# Side-chain substitutions in a nanobody against a Panagrolaimus tautomerase-like protein

The site on the tautomerase cis-CaaD-like domain-containing protein from Panagrolaimus posed a mixed chemical problem. A binder had to cover hydrophobic side chains on helices and proline-containing loops while accommodating the backbone polar groups and charged residues around them. All structures and effects on binding described here came from computation, and none was measured.

Target sequence: MPTHYIYHTPGQFTTEDKKGLTESITKIYTNPLGPNLPAFYVVILFVPIDEEDFFVGGKNTKNFVRICVTHIARSFETHEIAKRFLEIYENALAPFIKEKGFDWEVDIEQIDRNLCRVNALALPLSNSDAEKEWVRLNKPVQY

Starting nanobody: QVQLQESGGGLVQPGGSLRLSCAASGTSSSLYIMGWYRQAPGKERELVASIDVFAGTKYAESVEGRFTISRDNVKNTLYLQMNSLKPEDTAMYYCRDLYHGSWGQGTQVTVSS

In silico complex, binder last:
């Protein structure tokens, strides 16, 4: 959490593209002066789907990227804040997707933080001492 | 291109209040992670307060409880409400886009008896 499922066709992203996408996404959530989530909260899964199994509008495609995101440790207070976040998110990923001429779709699902366990531990409250320690150690520890 | 313009500084007596504003122009995404910094004469710029896209806020210990950062995403404007001002709060105050690193021009706050 935030967890990213990035559905794409094989060959659509090089190893370098995947590293760039991962760095750009992780930076959004881990800025020490911003959200400052523990880096290990950011999970990114590239899921290749063969063209014969990938349909948009009833047609196969090699030019579409579908991104499903879940948020747990943070949530949006207002629709306006969420809209601003999506603009920033899309701008950060545009060099790897939009600027390559791919179509794409991104959505964010909010999950109840009380229904999340990390190494069998409950999530610390946002900006608590425990969360800060998890940032510093980049791993979950008892608290 | 992001342009940041601060306003609202001035001369105020100890114990007084000021509200700083920072207007952003040139992009709709500039107010993602924003902060106020200050620089007193002969000192380095220091972070005073920040606000992230989730409305999470952080404050320097020296201003916590006295200063409040806020944001109006419709107006693309960042605010710093400064209460119970002290002479040591005297500084040039800067707005910063913490994601891209862009700085405003600054607005002077002077607290003197």
């Amino acid at each position: 959490m935030p967890t990213h499922y990035i559905y794409h066709t094989p060959g659509q992203f090089t190893t370098e593209d995947k590293k760039g996408l991962t760095e750009s996404i992780t930076k959004i959530y881990t800025n020490p002066l911003g959200p400052n989530l523990p880096a290990f909260y950011v999970v990114i899964l590239f899921v290749p789907i063969d063209e014969e199994d990938f349909f948009v509008g009833g047609k196969n495609t090699k030019n579409f990227v579908r991104i499903c995101v879940t948020h747990i440790a943070r949530s949006f207070e207002t629709h306006e804040i969420a809209k601003r976040f999506l603009e920033i998110y899309e701008n950060a990923l545009a060099p790897f997707i939009k600027e390559k001429g791919f179509d794409w779709e991104v959505d964010i699902e909010q999950i109840d933080r009380n229904l999340c366990r990390v190494n069998a531990l409950a999530l610390p409250l946002s900006n608590s001492d425990a969360e800060k320690e998890w940032v510093r150690l980049n791993k979950p520890v008892q608290y | 291109q992001v342009q940041l313009q601060e306003s609202g500084g001035g001369l105020v007596q100890p114990g007084g209040s000021l509200r700083l504003s920072c207007a952003a122009s040139g992009t709709s995404s500039s107010l993602y992670i924003m902060g106020w910094y200050r620089q007193a004469p002969g000192k380095e710029r220091e972070l005073v307060a920040s606000i992230d896209v989730f409305a999470g806020t952080k404050y320097a210990e020296s201003v916590e409880g006295r200063f409040t950062i806020s944001r109006d995403n419709v107006k693309n404007t960042l605010y710093l409400q400064m209460n119970s001002l002290k002479p040591e709060d005297t500084a040039m105050y800067y707005c910063r886009d913490l994601y891209h690193g862009s700085w405003g021009q600054g607005t002077q706050v002077t607290v003197s008896s």

Numbering runs sequentially along each chain and follows no antibody scheme. All substitutions were in the binder, and each mutant was built from and compared with the working design, the best one up to that point.

## 1. S28->H

S28->H made no appreciable difference in silico and was not kept. The backbone of binder S28 had hydrogen-bonded to target R84, whereas histidine lay against target P95, and binder Y99 gained contact with target I28. These changes may have offset one another.

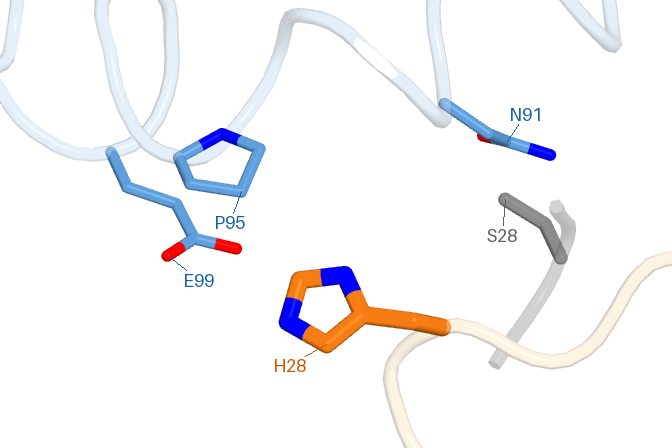
S28->H is shown near target N91, P95 and E99, with the old side chain gray, the new one orange and target residues blue. Here and below, any dashes link polar atoms that lie close in one sampled model; the description keeps to bonds found in a majority of the models.

## 2. Y32->K, V53->L, Y99->Q

The predicted effect of Y32->K, V53->L and Y99->Q was negative. Binder Y32 had hydrogen-bonded to the target I28 backbone and rested against I28, F85 and I88, while binder V53 met target F85 and binder Y99 met target K27. The mutant could not be placed reliably, but a charge in this hydrophobic patch was a plausible liability.

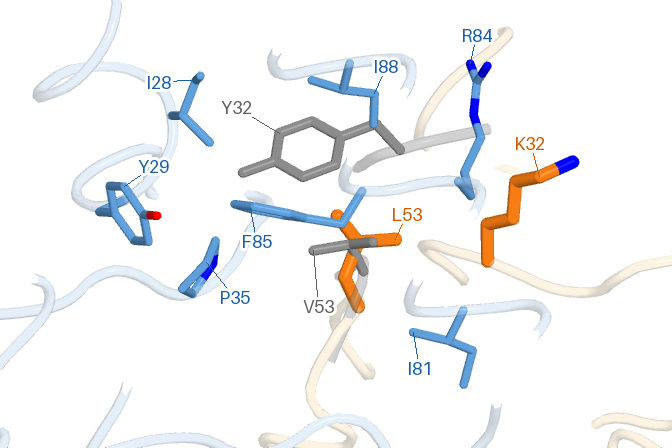
V53->L and Y32->K are shown near target I28, F85 and I88.

## 3. S29->N, K58->P

The mutant carrying S29->N and K58->P underperformed in silico. Binder S29 had only grazed the target, but binder K58 had hydrogen-bonded to the target G34 backbone. Proline cannot donate such a bond and may have distorted CDR2, although no dependable structure emerged to show this.

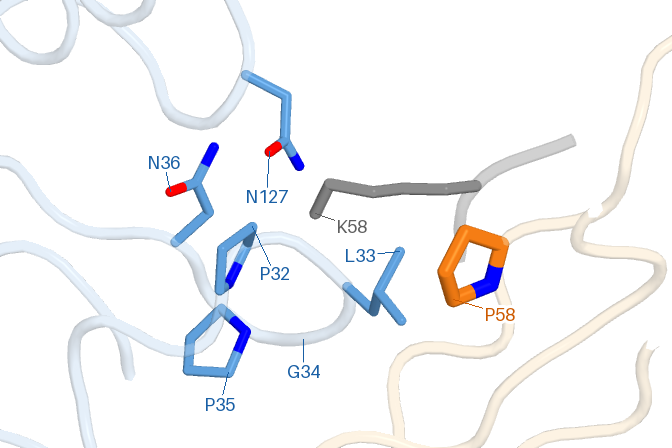
K58->P is shown beside target P32 through N36 and N127.

## 4. L98->I

L98->I had a positive predicted effect and entered the working design. Both isomers lay against target L33, so the contacts alone did not explain the gain. The β-branched isoleucine may have fitted that leucine more closely or restrained CDR3.

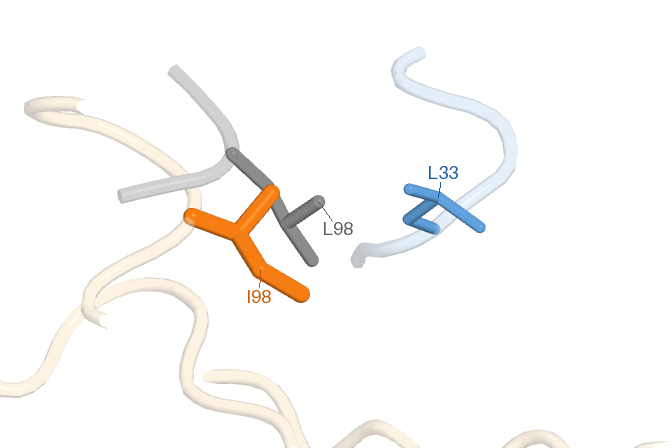
L98->I is shown beside target L33.

## 5. D52->I, K58->Y

With D52->I and K58->Y, the binder underperformed badly in silico. Binder D52 had lain over target G34 and P35, while binder K58 touched target N36 and hydrogen-bonded to N127 and the G34 backbone. The new binding mode was unresolved. Lost polar contacts or crowding of the loop could have been responsible.

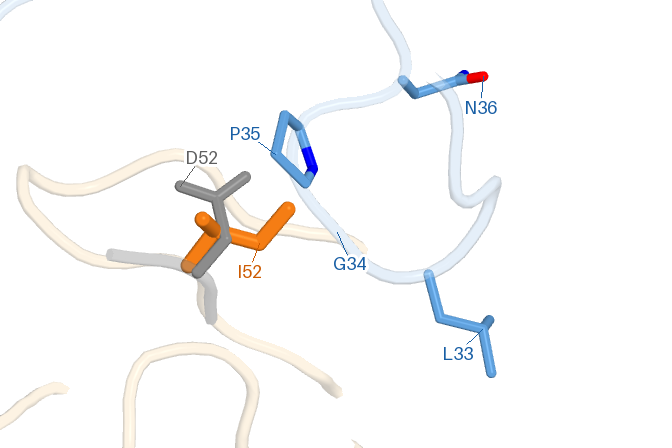
D52->I is overlaid on the earlier pose near target L33 through N36.

## 6. S29->K, Y32->N, F54->W

Together, S29->K, Y32->N and F54->W had a negative predicted effect. Asparagine at binder position 32 retained target I88 but gave up I28, F85 and the backbone hydrogen bond. Tryptophan reached target Y29 while losing H71 and S75, and the lysine stayed peripheral. Binder N76 also lost its bond to target R84. New contacts elsewhere apparently did not compensate, and no substitution could be blamed individually.

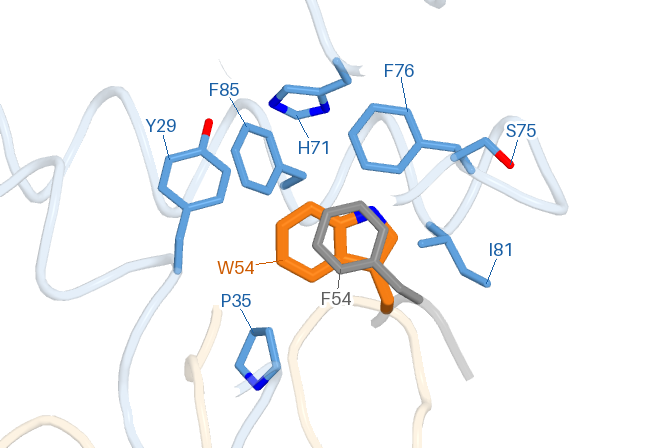
F54->W is shown among target Y29, P35, F76 and F85.

## 7. S29->N, D52->G, I98->F

The combination of S29->N, D52->G and I98->F underperformed by a wide margin in silico. Binder D52 and I98 had together covered target L33, G34 and P35, while binder S29 contributed little. With no reliable complex to inspect, a loosened CDR2 and an oversized ring at target L33 both remained possible causes.

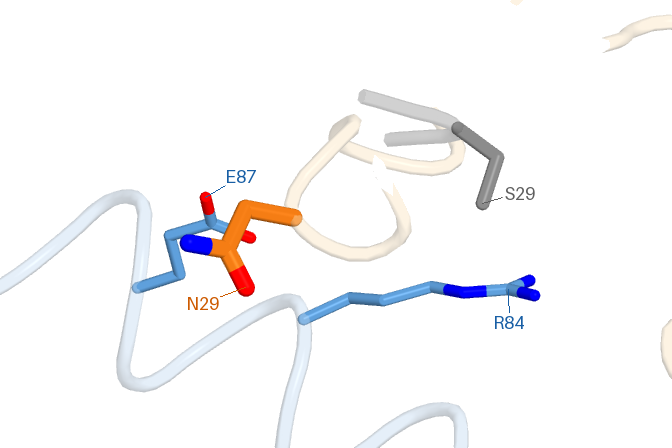
S29->N is overlaid on the earlier pose near target R84 and E87.

## 8. I33->F, S50->R, F54->L

A strongly negative predicted effect followed I33->F, S50->R and F54->L. Binder I33 had touched target N31 and G34, binder S50 had bonded to the target L33 backbone, and binder F54 had sat among target residues including P35, F76 and F85. The mutant's placement was uncertain. The larger side chains may have crowded the loop while leucine underfilled the aromatic pocket.

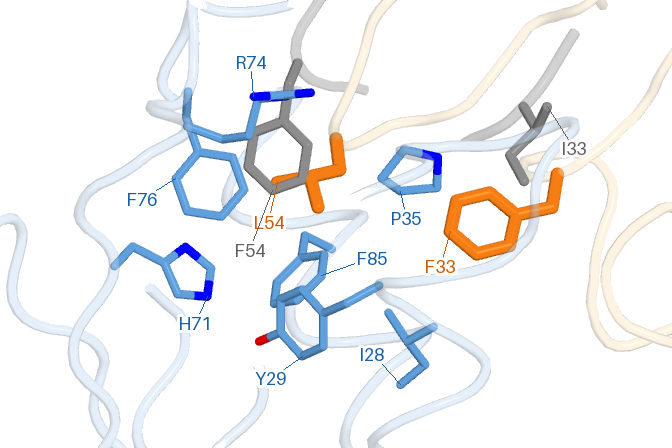
F54->L and I33->F are shown near target I28, P35, F76 and F85.

## 9. S50->M

S50->M alone made the binder underperform severely in silico. Serine had hydrogen-bonded to the target L33 backbone, and methionine yielded no trustworthy arrangement. The substitution both removed a hydroxyl and added bulk, so either could have mattered.

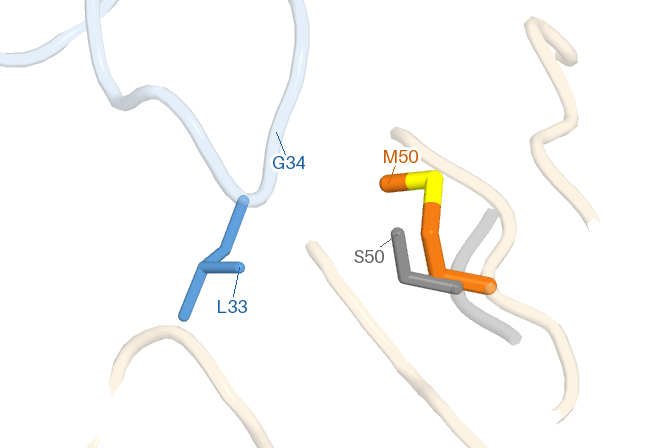
S50->M is shown beside target L33 and G34.

## 10. S30->V, G56->N

The predicted effect of S30->V with G56->N was neutral, leaving the working design unchanged. Valine only brushed target R84, while asparagine hydrogen-bonded to target N127. Binder K58 gained a bond to the target P32 backbone, and binder S50 lost its bond to target L33. That loss was tolerated here, suggesting that bulk had contributed to the methionine result.

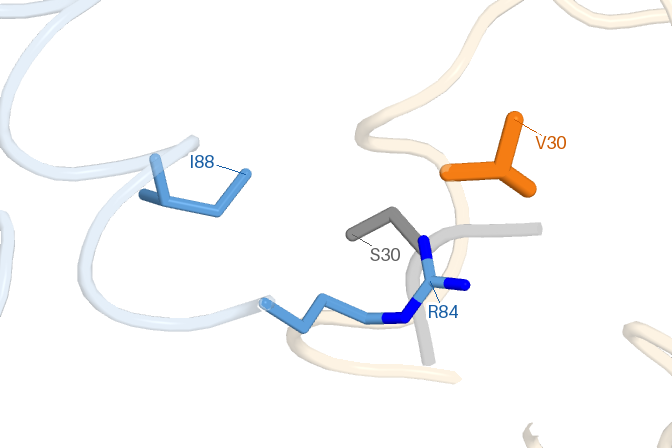
S30->V is shown near target R84 and I88.

## 11. S28->I, Y32->H, Y99->H

For S28->I, Y32->H and Y99->H, the predicted effect was strongly negative. Both binder tyrosines had contacted target I88, with Y32 also engaging target I28 and F85, whereas binder S28 was marginal. The smaller, more polar histidines may have covered this patch poorly, though their positions could not be established.

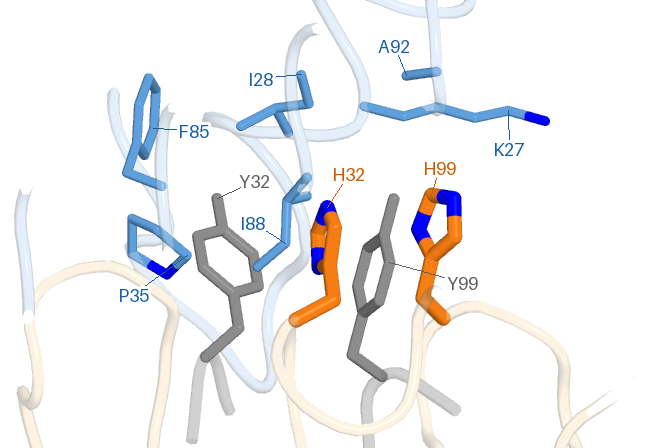
Y32->H and Y99->H are shown near target K27, I28, F85 and I88.

## 12. L31->D, Y32->I, D52->P

The mutant with L31->D, Y32->I and D52->P greatly underperformed in silico. Binder L31 had leaned on target R84, and the other two residues had engaged the target's helical patch and G34–P35 segment. No convincing complex was obtained. Isoleucine lacked the tyrosine's ring and hydroxyl, and proline may have reshaped CDR2.

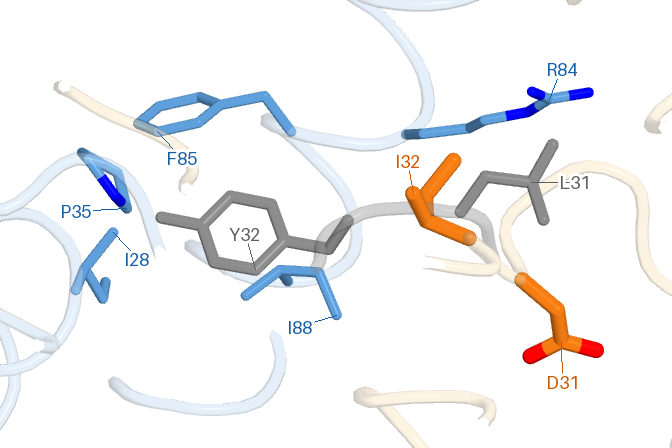
Y32->I and L31->D are overlaid on the earlier pose near target I28, R84, F85 and I88.

## 13. S30->V, G56->N, Y99->W

Carrying S30->V, G56->N and Y99->W, this mutant outperformed the working design in silico and replaced it. Valine rested on target R84, and asparagine bonded to target N127. Where tyrosine had contacted only target I88, tryptophan spanned K27, I28 and I88. Because the other two substitutions had been neutral together, the comparison pointed to Y99->W, probably through broader hydrophobic coverage.

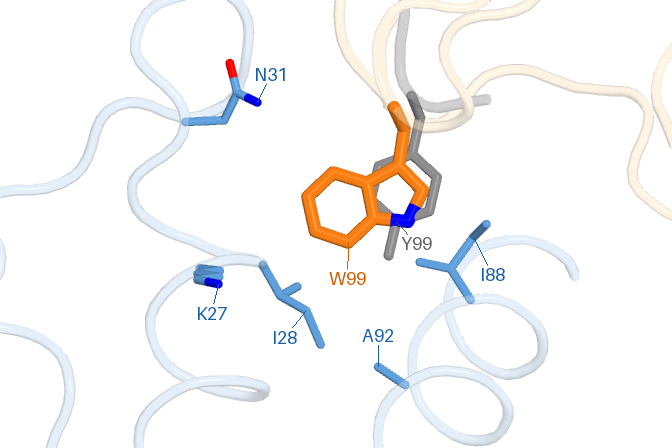
Y99->W is shown near target K27, I28 and I88.

## 14. F54->W, A55->Y

The predicted effect of F54->W with A55->Y was positive, and both were carried forward. Tryptophan exchanged target H71 for Y29 and retained P35, R74, S75, F76 and F85. Tyrosine hydrogen-bonded to target E77, which alanine had merely touched. Binder S50 gained packing against target L33, while binder V53 lost target F85 and binder K58 lost its bond to target G34. Neither substitution was isolated, but tryptophan appeared acceptable here, with binder Y32 intact.

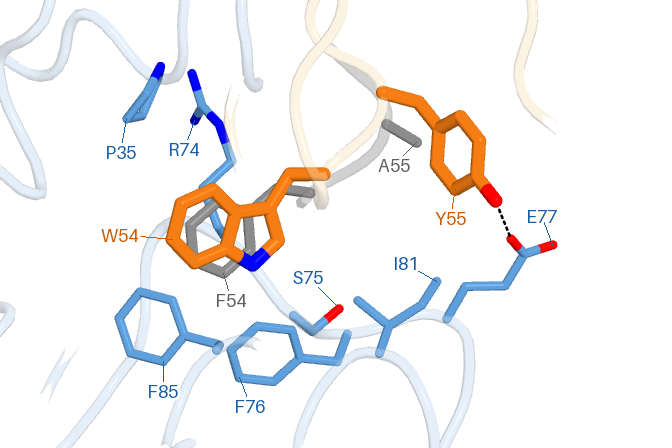
F54->W and A55->Y are shown near target P35, F76, E77 and F85.

## 15. S28->G, L31->D, I98->K

S28->G, L31->D and I98->K produced a large negative predicted effect. Binder S28 and L31 had no persistent target contacts by this stage, whereas binder I98 lay against target L33. Placing lysine against that leucine was a likely cost, although the mutant's geometry remained undetermined.

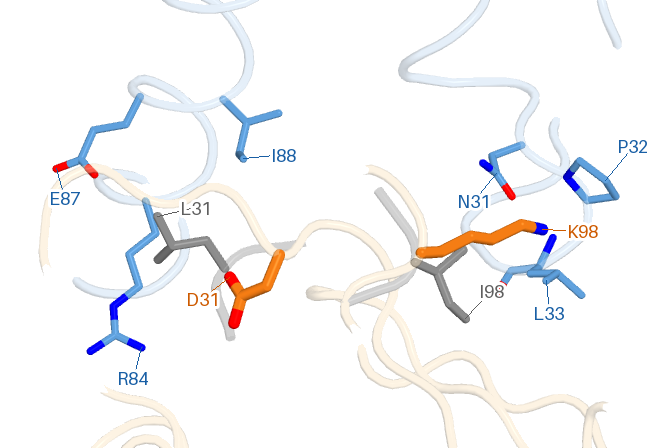
L31->D and I98->K are overlaid on the earlier pose near target L33, R84 and E87.

## 16. S28->G, L31->D, D52->T

With S28->G, L31->D and D52->T, the mutant underperformed heavily in silico. Glycine made no lasting contact, the new aspartate formed a salt bridge with target R84, and threonine met target L33 instead of G34 and P35. The binder shifted, gaining some contacts but separating its Y32 from target I28 and its I33 from target N31. The salt bridge apparently could not offset this displacement.

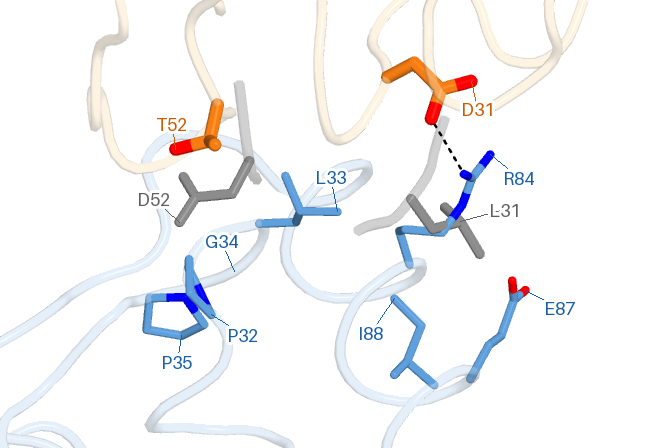
D52->T and L31->D are shown near target L33, G34, P35 and R84.

## 17. S50->I, K58->N

S50->I with K58->N had a strongly negative predicted effect. Isoleucine still touched target L33 but lost the backbone hydrogen bond, and asparagine did not reproduce lysine's bond to the target P32 backbone. Binder framework residues L47 and N73 also lost, respectively, packing on target L33 and a bond to target R84. A looser hold on the loop probably outweighed the gains elsewhere.

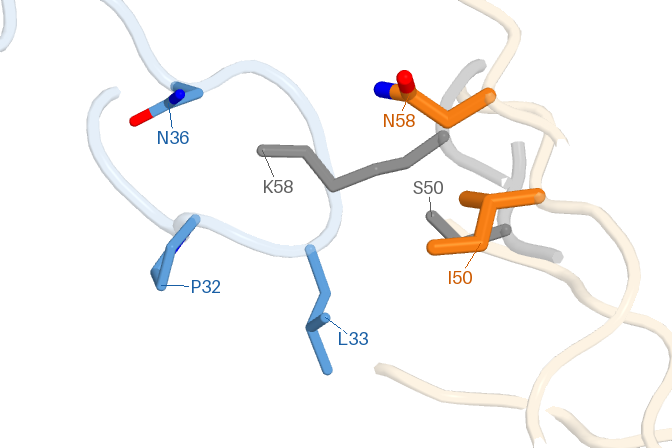
S50->I and K58->N are shown beside target P32, L33 and N36.

## The final design and what the predictions favored

Mutant 14 was the best overall, combining S30->V, F54->W, A55->Y, G56->N, L98->I and Y99->W. It far outperformed the starting nanobody in silico, with moderate confidence in its predicted interface.

Final sequence: QVQLQESGGGLVQPGGSLRLSCAASGTSSVLYIMGWYRQAPGKERELVASIDVWYNTKYAESVEGRFTISRDNVKNTLYLQMNSLKPEDTAMYYCRDIWHGSWGQGTQVTVSS

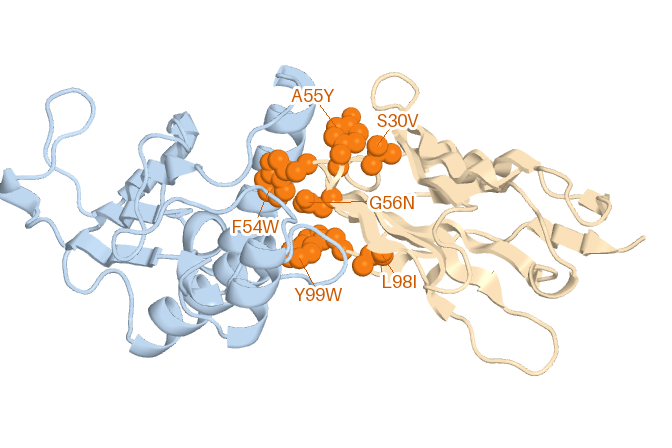
The final complex is shown with the target pale blue, the binder pale orange and the side chains that differ from the start as orange spheres.

The predictions favored large aromatic side chains on the hydrophobic surfaces. Binder Y32 covered target I28, F85 and I88 and bonded to the I28 backbone, binder W99 spanned target K27, I28 and I88, and binder W54 sat among target Y29, P35, F76 and F85. Along the target's L33–P35 loop, the preferred binder residues were aliphatic I33 and I98, a small S50 and the original D52.

Hydrogen-bonding groups suited the rim, where binder Y55 met target E77, binder N56 met target R74 and N127, and the long binder K58 reached the target P32 backbone. Binder framework residues N73 and N76 held target R84.

The predictions most directly disfavored bulk at binder position 50. On the weaker evidence of combined substitutions, they also argued against replacing binder Y32, D52 or K58, and against a charge or an aromatic ring at position 98.